# Mutating a nanobody against Plasmodium ClpS

The target was the adaptor protein ClpS core domain-containing protein from Plasmodium, possibly a single domain of it. The binder was a 122-residue nanobody, numbered sequentially rather than by an antibody scheme.

Target sequence: MKNFNRNVIKDIKKENKREYADEEKLKREKEAYAWKVILYNDDIHNFTYVTDVIVKVIGYISKAKAHTITVEAHSTGQALILSTWKSKAEMYCEELQKNGLTVSIIHESQLKGGKDNIEP

Starting design: QVQLQESGGGLVQAGGSLRLSCAASGNKYIINRMGWYRQAPGKEREFVAGIQGNGRTYYADSVKGRFTISRDNAKNTVYLQMNSLKPEDTAVYYCAVILGGFITRVSYAAYWGQGTQVTVSS

Predicted complex (target, then binder):
Amino acid sequence: MKNFNRNVIKDIKKENKREYADEEKLKREKEAYAWKVILYNDDIHNFTYVTDVIVKVIGYISKAKAHTITVEAHSTGQALILSTWKSKAEMYCEELQKNGLTVSIIHESQLKGGKDNIEP
Amino acid sequence: QVQLQESGGGLVQAGGSLRLSCAASGNKYIINRMGWYRQAPGKEREFVAGIQGNGRTYYADSVKGRFTISRDNAKNTVYLQMNSLKPEDTAVYYCAVILGGFITRVSYAAYWGQGTQVTVSS
């Protein structure tokens, strides 16, 4: 069976490459934000301290947003600080823990139901 | 990603002591909040003791003053020292990593060990 139309074959390969490249970009973008840095309720520190540490360690987070995160962790037991890639999440987690905050990281694959819930 | 292995269970007479260990392996930034839970025959699993990365500890009322949770961050190991044991403490003891908001809630535990049997005889 001969190749019936070389342009049709080129068009199919070109379209497949675009679709494949789009999928890889989406996969990289998902992994770049797959790791969550989670703040837990902190009965030891006042809200001002926790807020100030978050702003100091994560400089692009506003004081208002850091305060909202702090209040949410207090009222619900936990709050999302940010989503990023693994090594950056680990770096932020380490720096926040050095300042005494109770923080861990979690991969989004362990979340069920929604962004604000962490379930087994 | 996270694996937990309990040890130290066994048979002991009432009034005796046991020390449980839980060796954790995996990402140390996931393994921050850890605890011990127990399940007696015919009962639901219940919280016993927990410890956060900052050293804060929590205890069920039934074990306060008798049990002490501690951790060795260098070994990534959590311990449960159980003193003045009672027959009512008989259960399978499980180590867990807690990723949910409240360390005292069983439903918030994300990783579990296989369990170790503690039997307290009269």

All structures and outcomes here were computed, not measured.

In the starting model, the binder's CDR1 lay against a target helix (E90, C93, E94) and strand (T102 to I106). CDR2 reached the target's T102 and loop residue D43, while CDR3 met its Y40, T76 to Q78, I106 and Q110. Each variant was compared with its parent, the best design up to that point. Mutations always refer to the binder.

## 1. F102M and Y111V

F102M and Y111V, when placed in the parent's CDR3, shifted predicted binding unfavorably. F102 had rested on the target's T76 and G77, where methionine found no lasting contact. Y111 had hydrogen-bonded to the target's Q110, which a valine side chain cannot do. The binder's R33 and L99 also lost contacts. Either mutation could have been responsible.

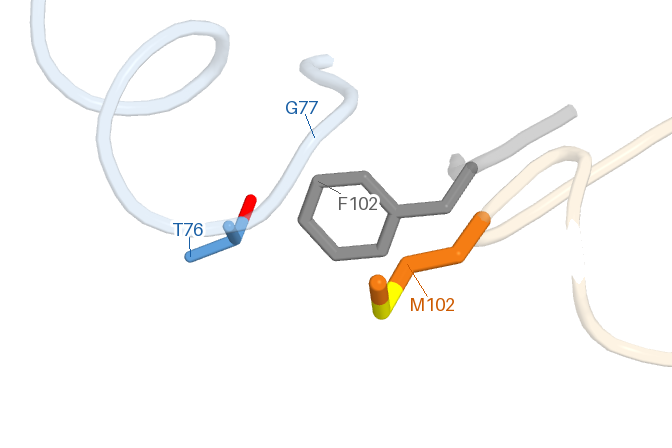
F102M beside the target's T76 and G77, with the old side chain gray, the new one orange and target residues blue. Each close-up shows one of several predicted models, with close polar atoms joined by dashes; only those that persist from model to model count as bonds in the text.

## 2. N54H

With N54H introduced in CDR2, predicted affinity held steady. Histidine kept asparagine's hydrogen bond to the target's T102 and added packing against D42, I44 and T102. The extra contact brought no evident gain.

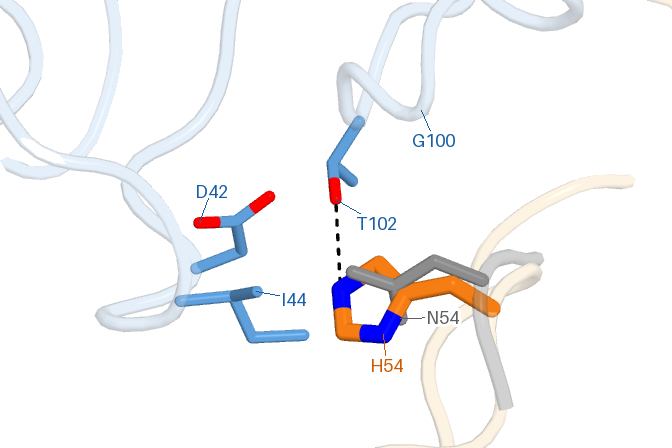
N54H with the target's D42, I44, G100 and T102.

## 3. Y108F

Entry — Y108F, binder against the target: no predicted change from the parent. This CDR3 tyrosine had only grazed I118 and P120 in the target's tail, and phenylalanine made no consistent contact. The hydroxyl appeared dispensable.

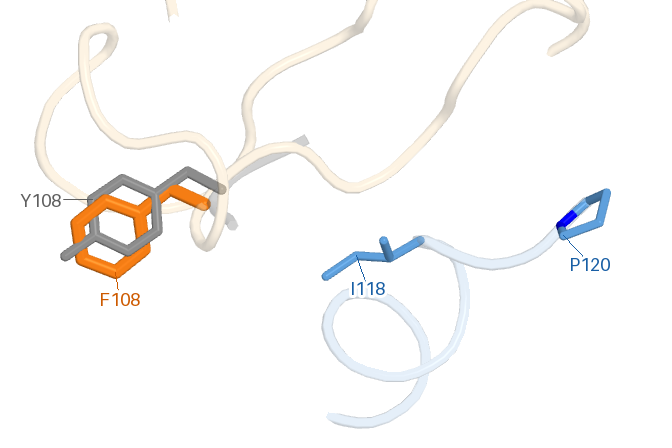
Y108F with the target's I118 and P120.

## 4. R33F

R33F, placed in CDR1, shifted predicted binding sharply for the worse. Arginine had lain against the target's Y40 and T102, but the variant could not be placed on the target with confidence. A rigid, uncharged ring may be a poor substitute for a flexible, charged chain here.

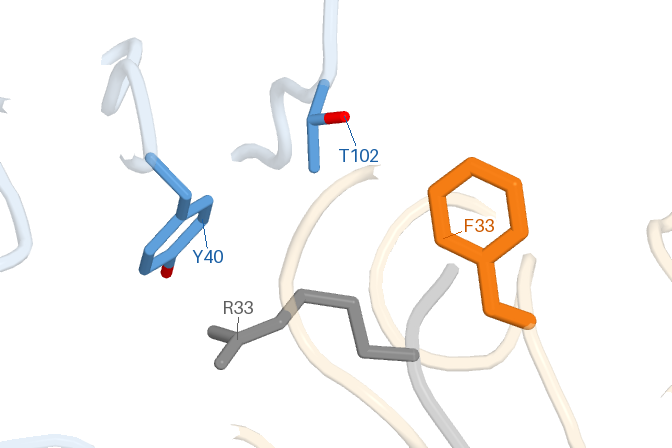
R33F with the target's Y40 and T102.

## 5. Y29H and G100L

With Y29H and G100L introduced, predicted affinity fell steeply. In CDR1, Y29 had packed against the target's E90, C93, E94 and I105 and hydrogen-bonded to E94. The binder's G100, in CDR3, had only brushed the target's Y40 and Q78. No reliable complex emerged, so a smaller, more polar ring at 29 and added bulk at 100 both remained suspects.

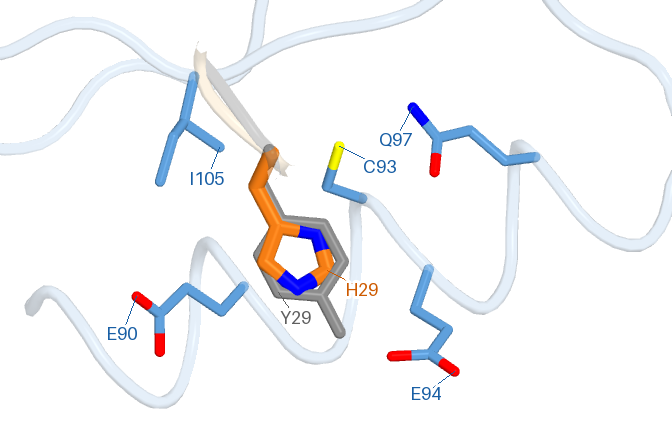
Y29H with the target's E90, C93, E94, Q97 and I105.

## 6. L99R

Entry — L99R in CDR3, binder against the target: a predicted regression from the parent. Arginine retained leucine's backbone hydrogen bond to the target's Y40 and its packing on I106. It also reached Q110 and bonded to that residue's backbone. These contacts did not explain the loss, though putting a charge against nonpolar I106 may have been costly.

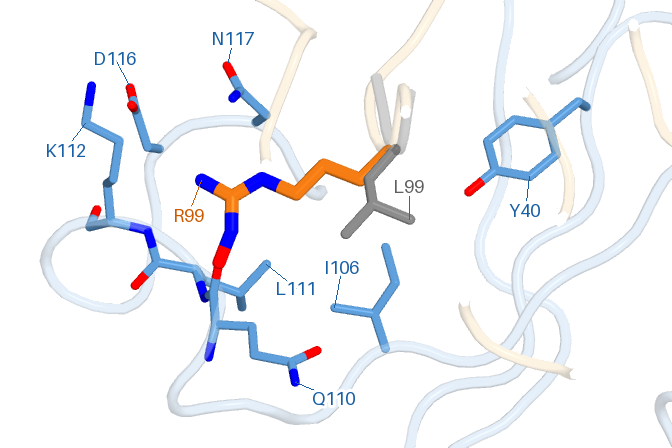
L99R with target residues including Y40, I106 and Q110.

## 7. G101N and Y111R

G101N and Y111R, placed together in CDR3, moved predicted binding far in the unfavorable direction. The G101 backbone had hydrogen-bonded to the target's Q78, and Y111 to its Q110. The variant's placement was too uncertain to show what became of these bonds, and the two mutations' effects could not be separated.

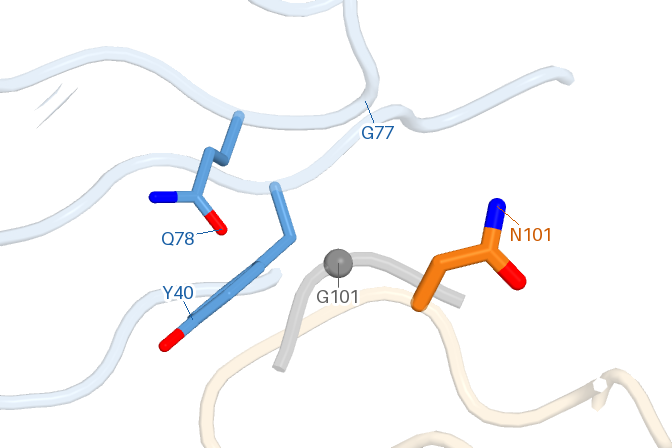
G101N with the target's Y40, G77 and Q78.

## 8. R33S

With R33S introduced, predicted affinity dropped heavily, and no dependable binding arrangement was found. Serine is probably too short to cover the target's Y40 and T102 as arginine had. Neither a large ring nor a small polar group had substituted at this position.

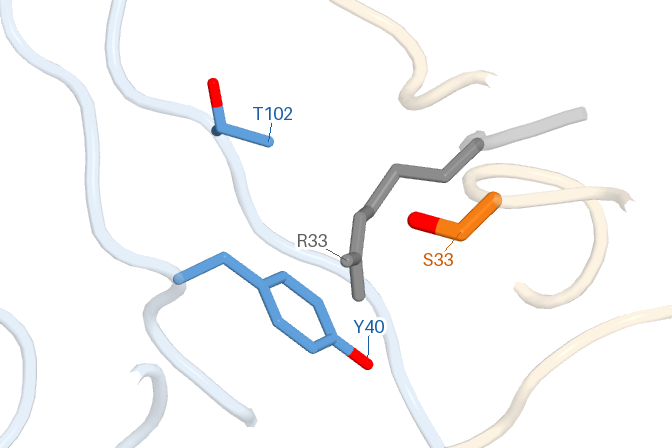
R33S with the target's Y40 and T102.

## 9. N54H and G101P

Entry — N54H with G101P, binder against the target: a predicted improvement on the parent. Where N54 had bonded to the target's T102, histidine packed against its I44, G100, L101 and T102 and bonded to the backbone of G100 and L101. Proline, which lacks a backbone NH, traded glycine's bond to the target's Q78 for packing on G77, Q78 and G113. The binder's L99 lost its bond to Y40, and F102 its contact with G77.

Since N54H alone had been neutral, the gain presumably required proline, which may stiffen CDR3, either by itself or with histidine. Both mutations were carried forward.

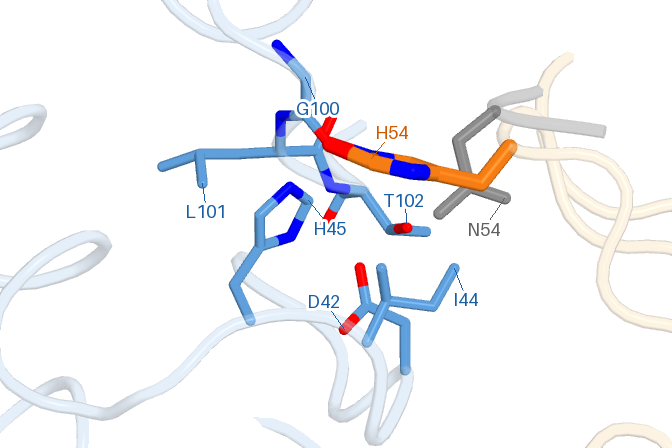
N54H with the target's D42, I44, H45, G100, L101 and T102.

## 10. Y29L

Y29L, when placed in the new parent, strongly worsened predicted binding. Leucine still touched the target's E90, C93, E94 and I105 and kept the backbone pairing with I105. The hydrogen bond to E94 disappeared along with the aromatic ring, and this variant alone could not show which mattered more.

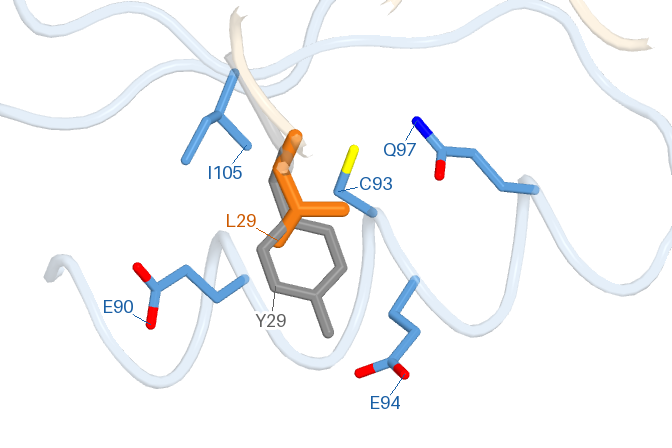
Y29L with the target's E90, C93, E94, Q97 and I105.

## 11. R33L

With R33L introduced, predicted affinity fell a long way. Arginine's packing on the target's Y40 and T102 gave way to a complex that could not be modelled confidently. Together with the phenylalanine and serine results, this suggested a need for arginine's reach, its charge or both.

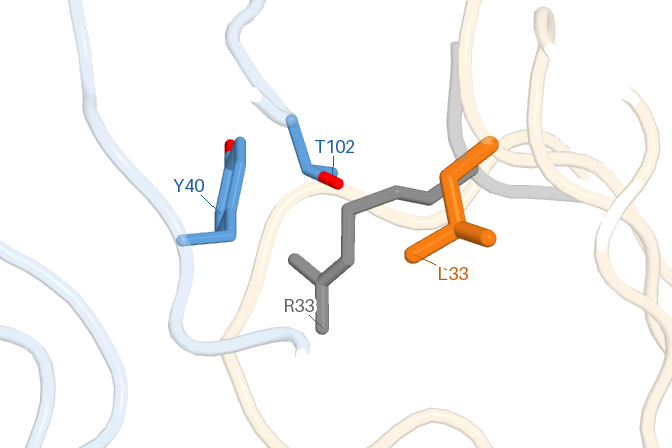
R33L with the target's Y40 and T102.

## 12. Y108D

Entry — Y108D, binder against the target: a predicted gain over the parent. Tyrosine had by now settled against the target's K112 and G113, whereas aspartate had no stable partner. Elsewhere in CDR3, the L99 backbone gained bonds to the target's Y40 and Q78, and F102 returned to G77. The benefit seemed indirect: removing the ring, which Y108F had preserved, may have let the loop seat better. Y108D was kept.

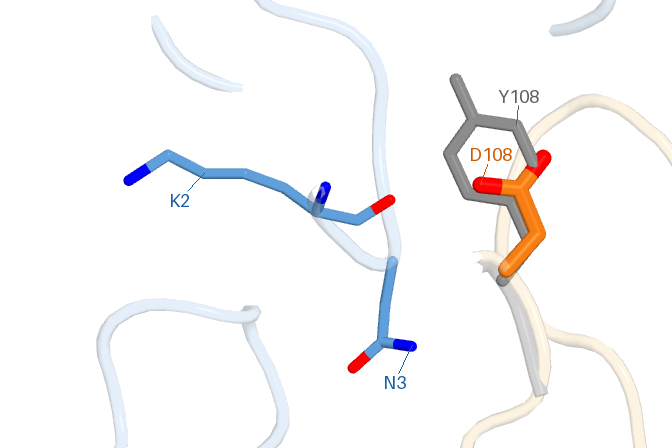
Y108D with the target's K2 and N3, the old binder overlaid on the new pose.

## 13. S107L

S107L, placed in CDR3, left predicted binding about where it was. Serine had skimmed the target's K112, while the variant formed a backbone hydrogen bond to the target's N3. The leucine side chain itself found no steady packing, consistent with a peripheral position.

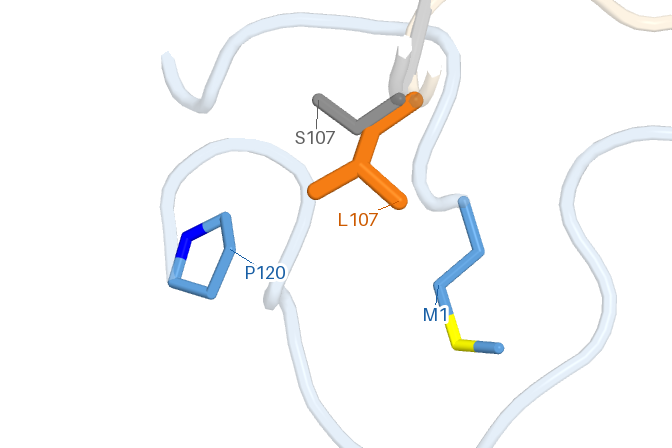
S107L with the target's M1 and P120.

## 14. L99F and Y111H

With L99F and Y111H introduced, predicted affinity fell. Phenylalanine kept the backbone bonds to the target's Y40 and Q78 but packed on Q110 instead of I106. Histidine scarcely reached Q110, losing tyrosine's hydrogen bond. The binder's I30, Q52 and F102 also lost contacts, so the disturbance was widespread and could not be assigned to one mutation.

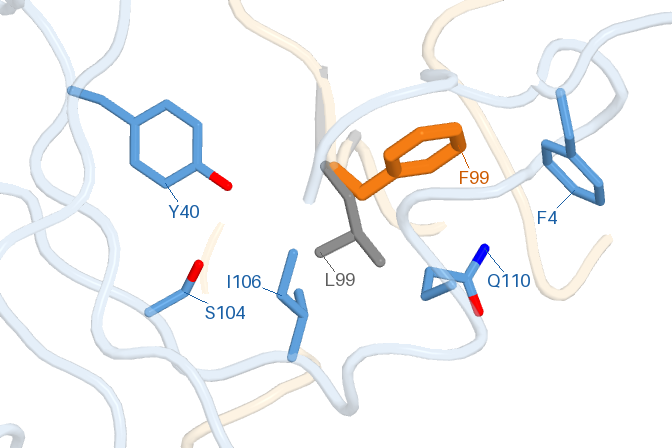
L99F with the target's F4, Y40, S104, I106 and Q110.

## 15. Y58W and G100T

Entry — Y58W with G100T, binder against the target: a large predicted regression. Neither aromatic at CDR2 position 58 made steady contact, and threonine, like glycine, only grazed the target's Q78. Yet the whole binder shifted. Its R33 left the target's T102 and bonded to G77 and Q78, N32 exchanged its bond to V103 for packing on Y40, and I30 came off I105. A side chain at position 100 may have reshaped CDR3, although tryptophan could not be excluded.

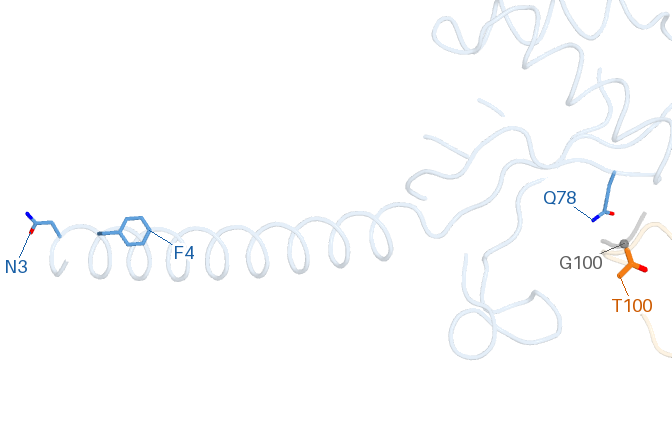
G100T with the target's N3, F4 and Q78.

## 16. Q52N

Q52N, when placed in the parent's CDR2, shifted predicted binding favorably. Glutamine had packed on the target's D42 and hydrogen-bonded to T102. Asparagine preserved those contacts and added hydrogen bonds to D42 and D43. The binder's R33 gained a salt bridge with D42, although H54 lost a bond to T102. The shorter amide apparently fitted this acidic loop better, and Q52N was carried forward.

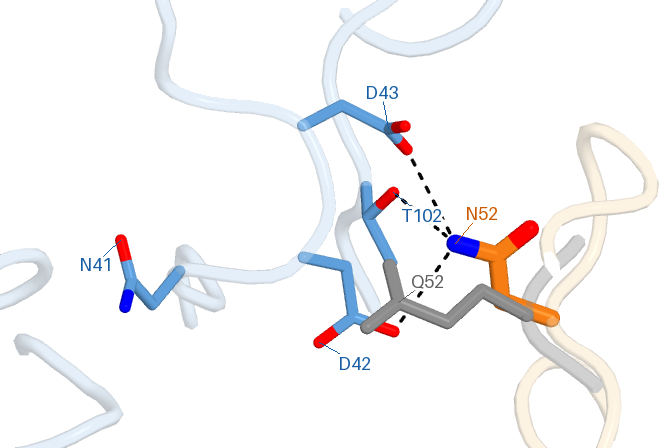
Q52N with the target's N41, D42, D43 and T102.

## 17. L99W and P101T

With L99W and P101T introduced, predicted affinity declined sharply. Tryptophan stayed on the target's I106 but lost the backbone bonds to Y40 and Q78. Threonine made a backbone bond to Q78 in place of proline's packing on G77 and Q78. Extra bulk, lost rigidity or both may have unsettled CDR3.

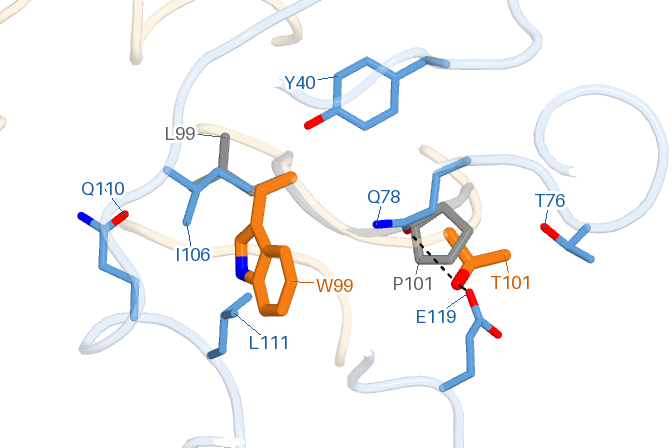
L99W and P101T with target residues including Y40, T76, Q78, I106 and Q110.

## 18. Y29F

Entry — Y29F, binder against the target: essentially no predicted change. Phenylalanine kept the packing on the target's E90, C93, E94 and I105 and the backbone pairing with I105. It gave up the E94 hydrogen bond, as leucine had, but without the penalty. The broad, flat ring therefore seemed to matter more than the hydroxyl. The parent retained tyrosine.

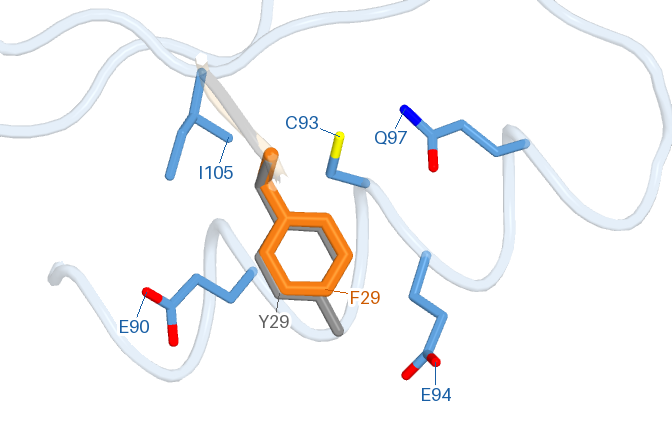
Y29F with the target's E90, C93, E94, Q97 and I105.

## The final design

The best design was variant 16, carrying Q52N, N54H, G101P and Y108D. Its interface was modelled with confidence, and it was predicted to bind far better than the starting design.

Final sequence: QVQLQESGGGLVQAGGSLRLSCAASGNKYIINRMGWYRQAPGKEREFVAGINGHGRTYYADSVKGRFTISRDNAKNTVYLQMNSLKPEDTAVYYCAVILGPFITRVSDAAYWGQGTQVTVSS

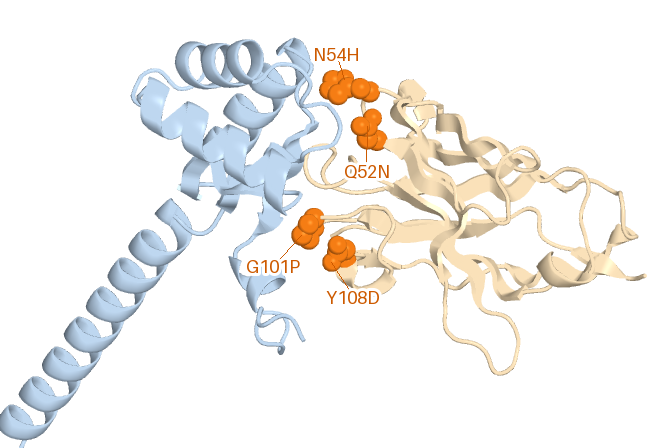
The final complex, with the target pale blue, the binder pale orange and side chains that differ from the start shown as orange spheres.

## What this target wants from a binder

In CDR1, the predictions favored tyrosine or phenylalanine at 29, between the target's E90–E94 helix and I105. They also favored arginine at 33, across the target's Y40 and T102 and paired with D42. The binder's N27, I30 and N32 supported this surface but were never varied.

In CDR2, they favored a short amide at 52 to bond with the target's acidic D42–D43 loop. In the final model, the binder's R56 and Y58 also bonded to D42, and H54 lay against the target's Q97 and G100–T102 stretch.

In CDR3, they favored leucine at 99 against the target's I106, proline at 101 against G77 and Q78 (tested only with H54), and aspartate over an aromatic at 108. Keeping the binder's G100, F102 and Y111 looked prudent, though each was changed only in double mutants.

The predictions argued against leucine at 29, against phenylalanine, serine or leucine at 33, and against arginine at 99. Larger rings at 99 also fared poorly, but only in combinations. Added contacts alone did not ensure a predicted gain, so a mutation was best judged by how the whole interface responded.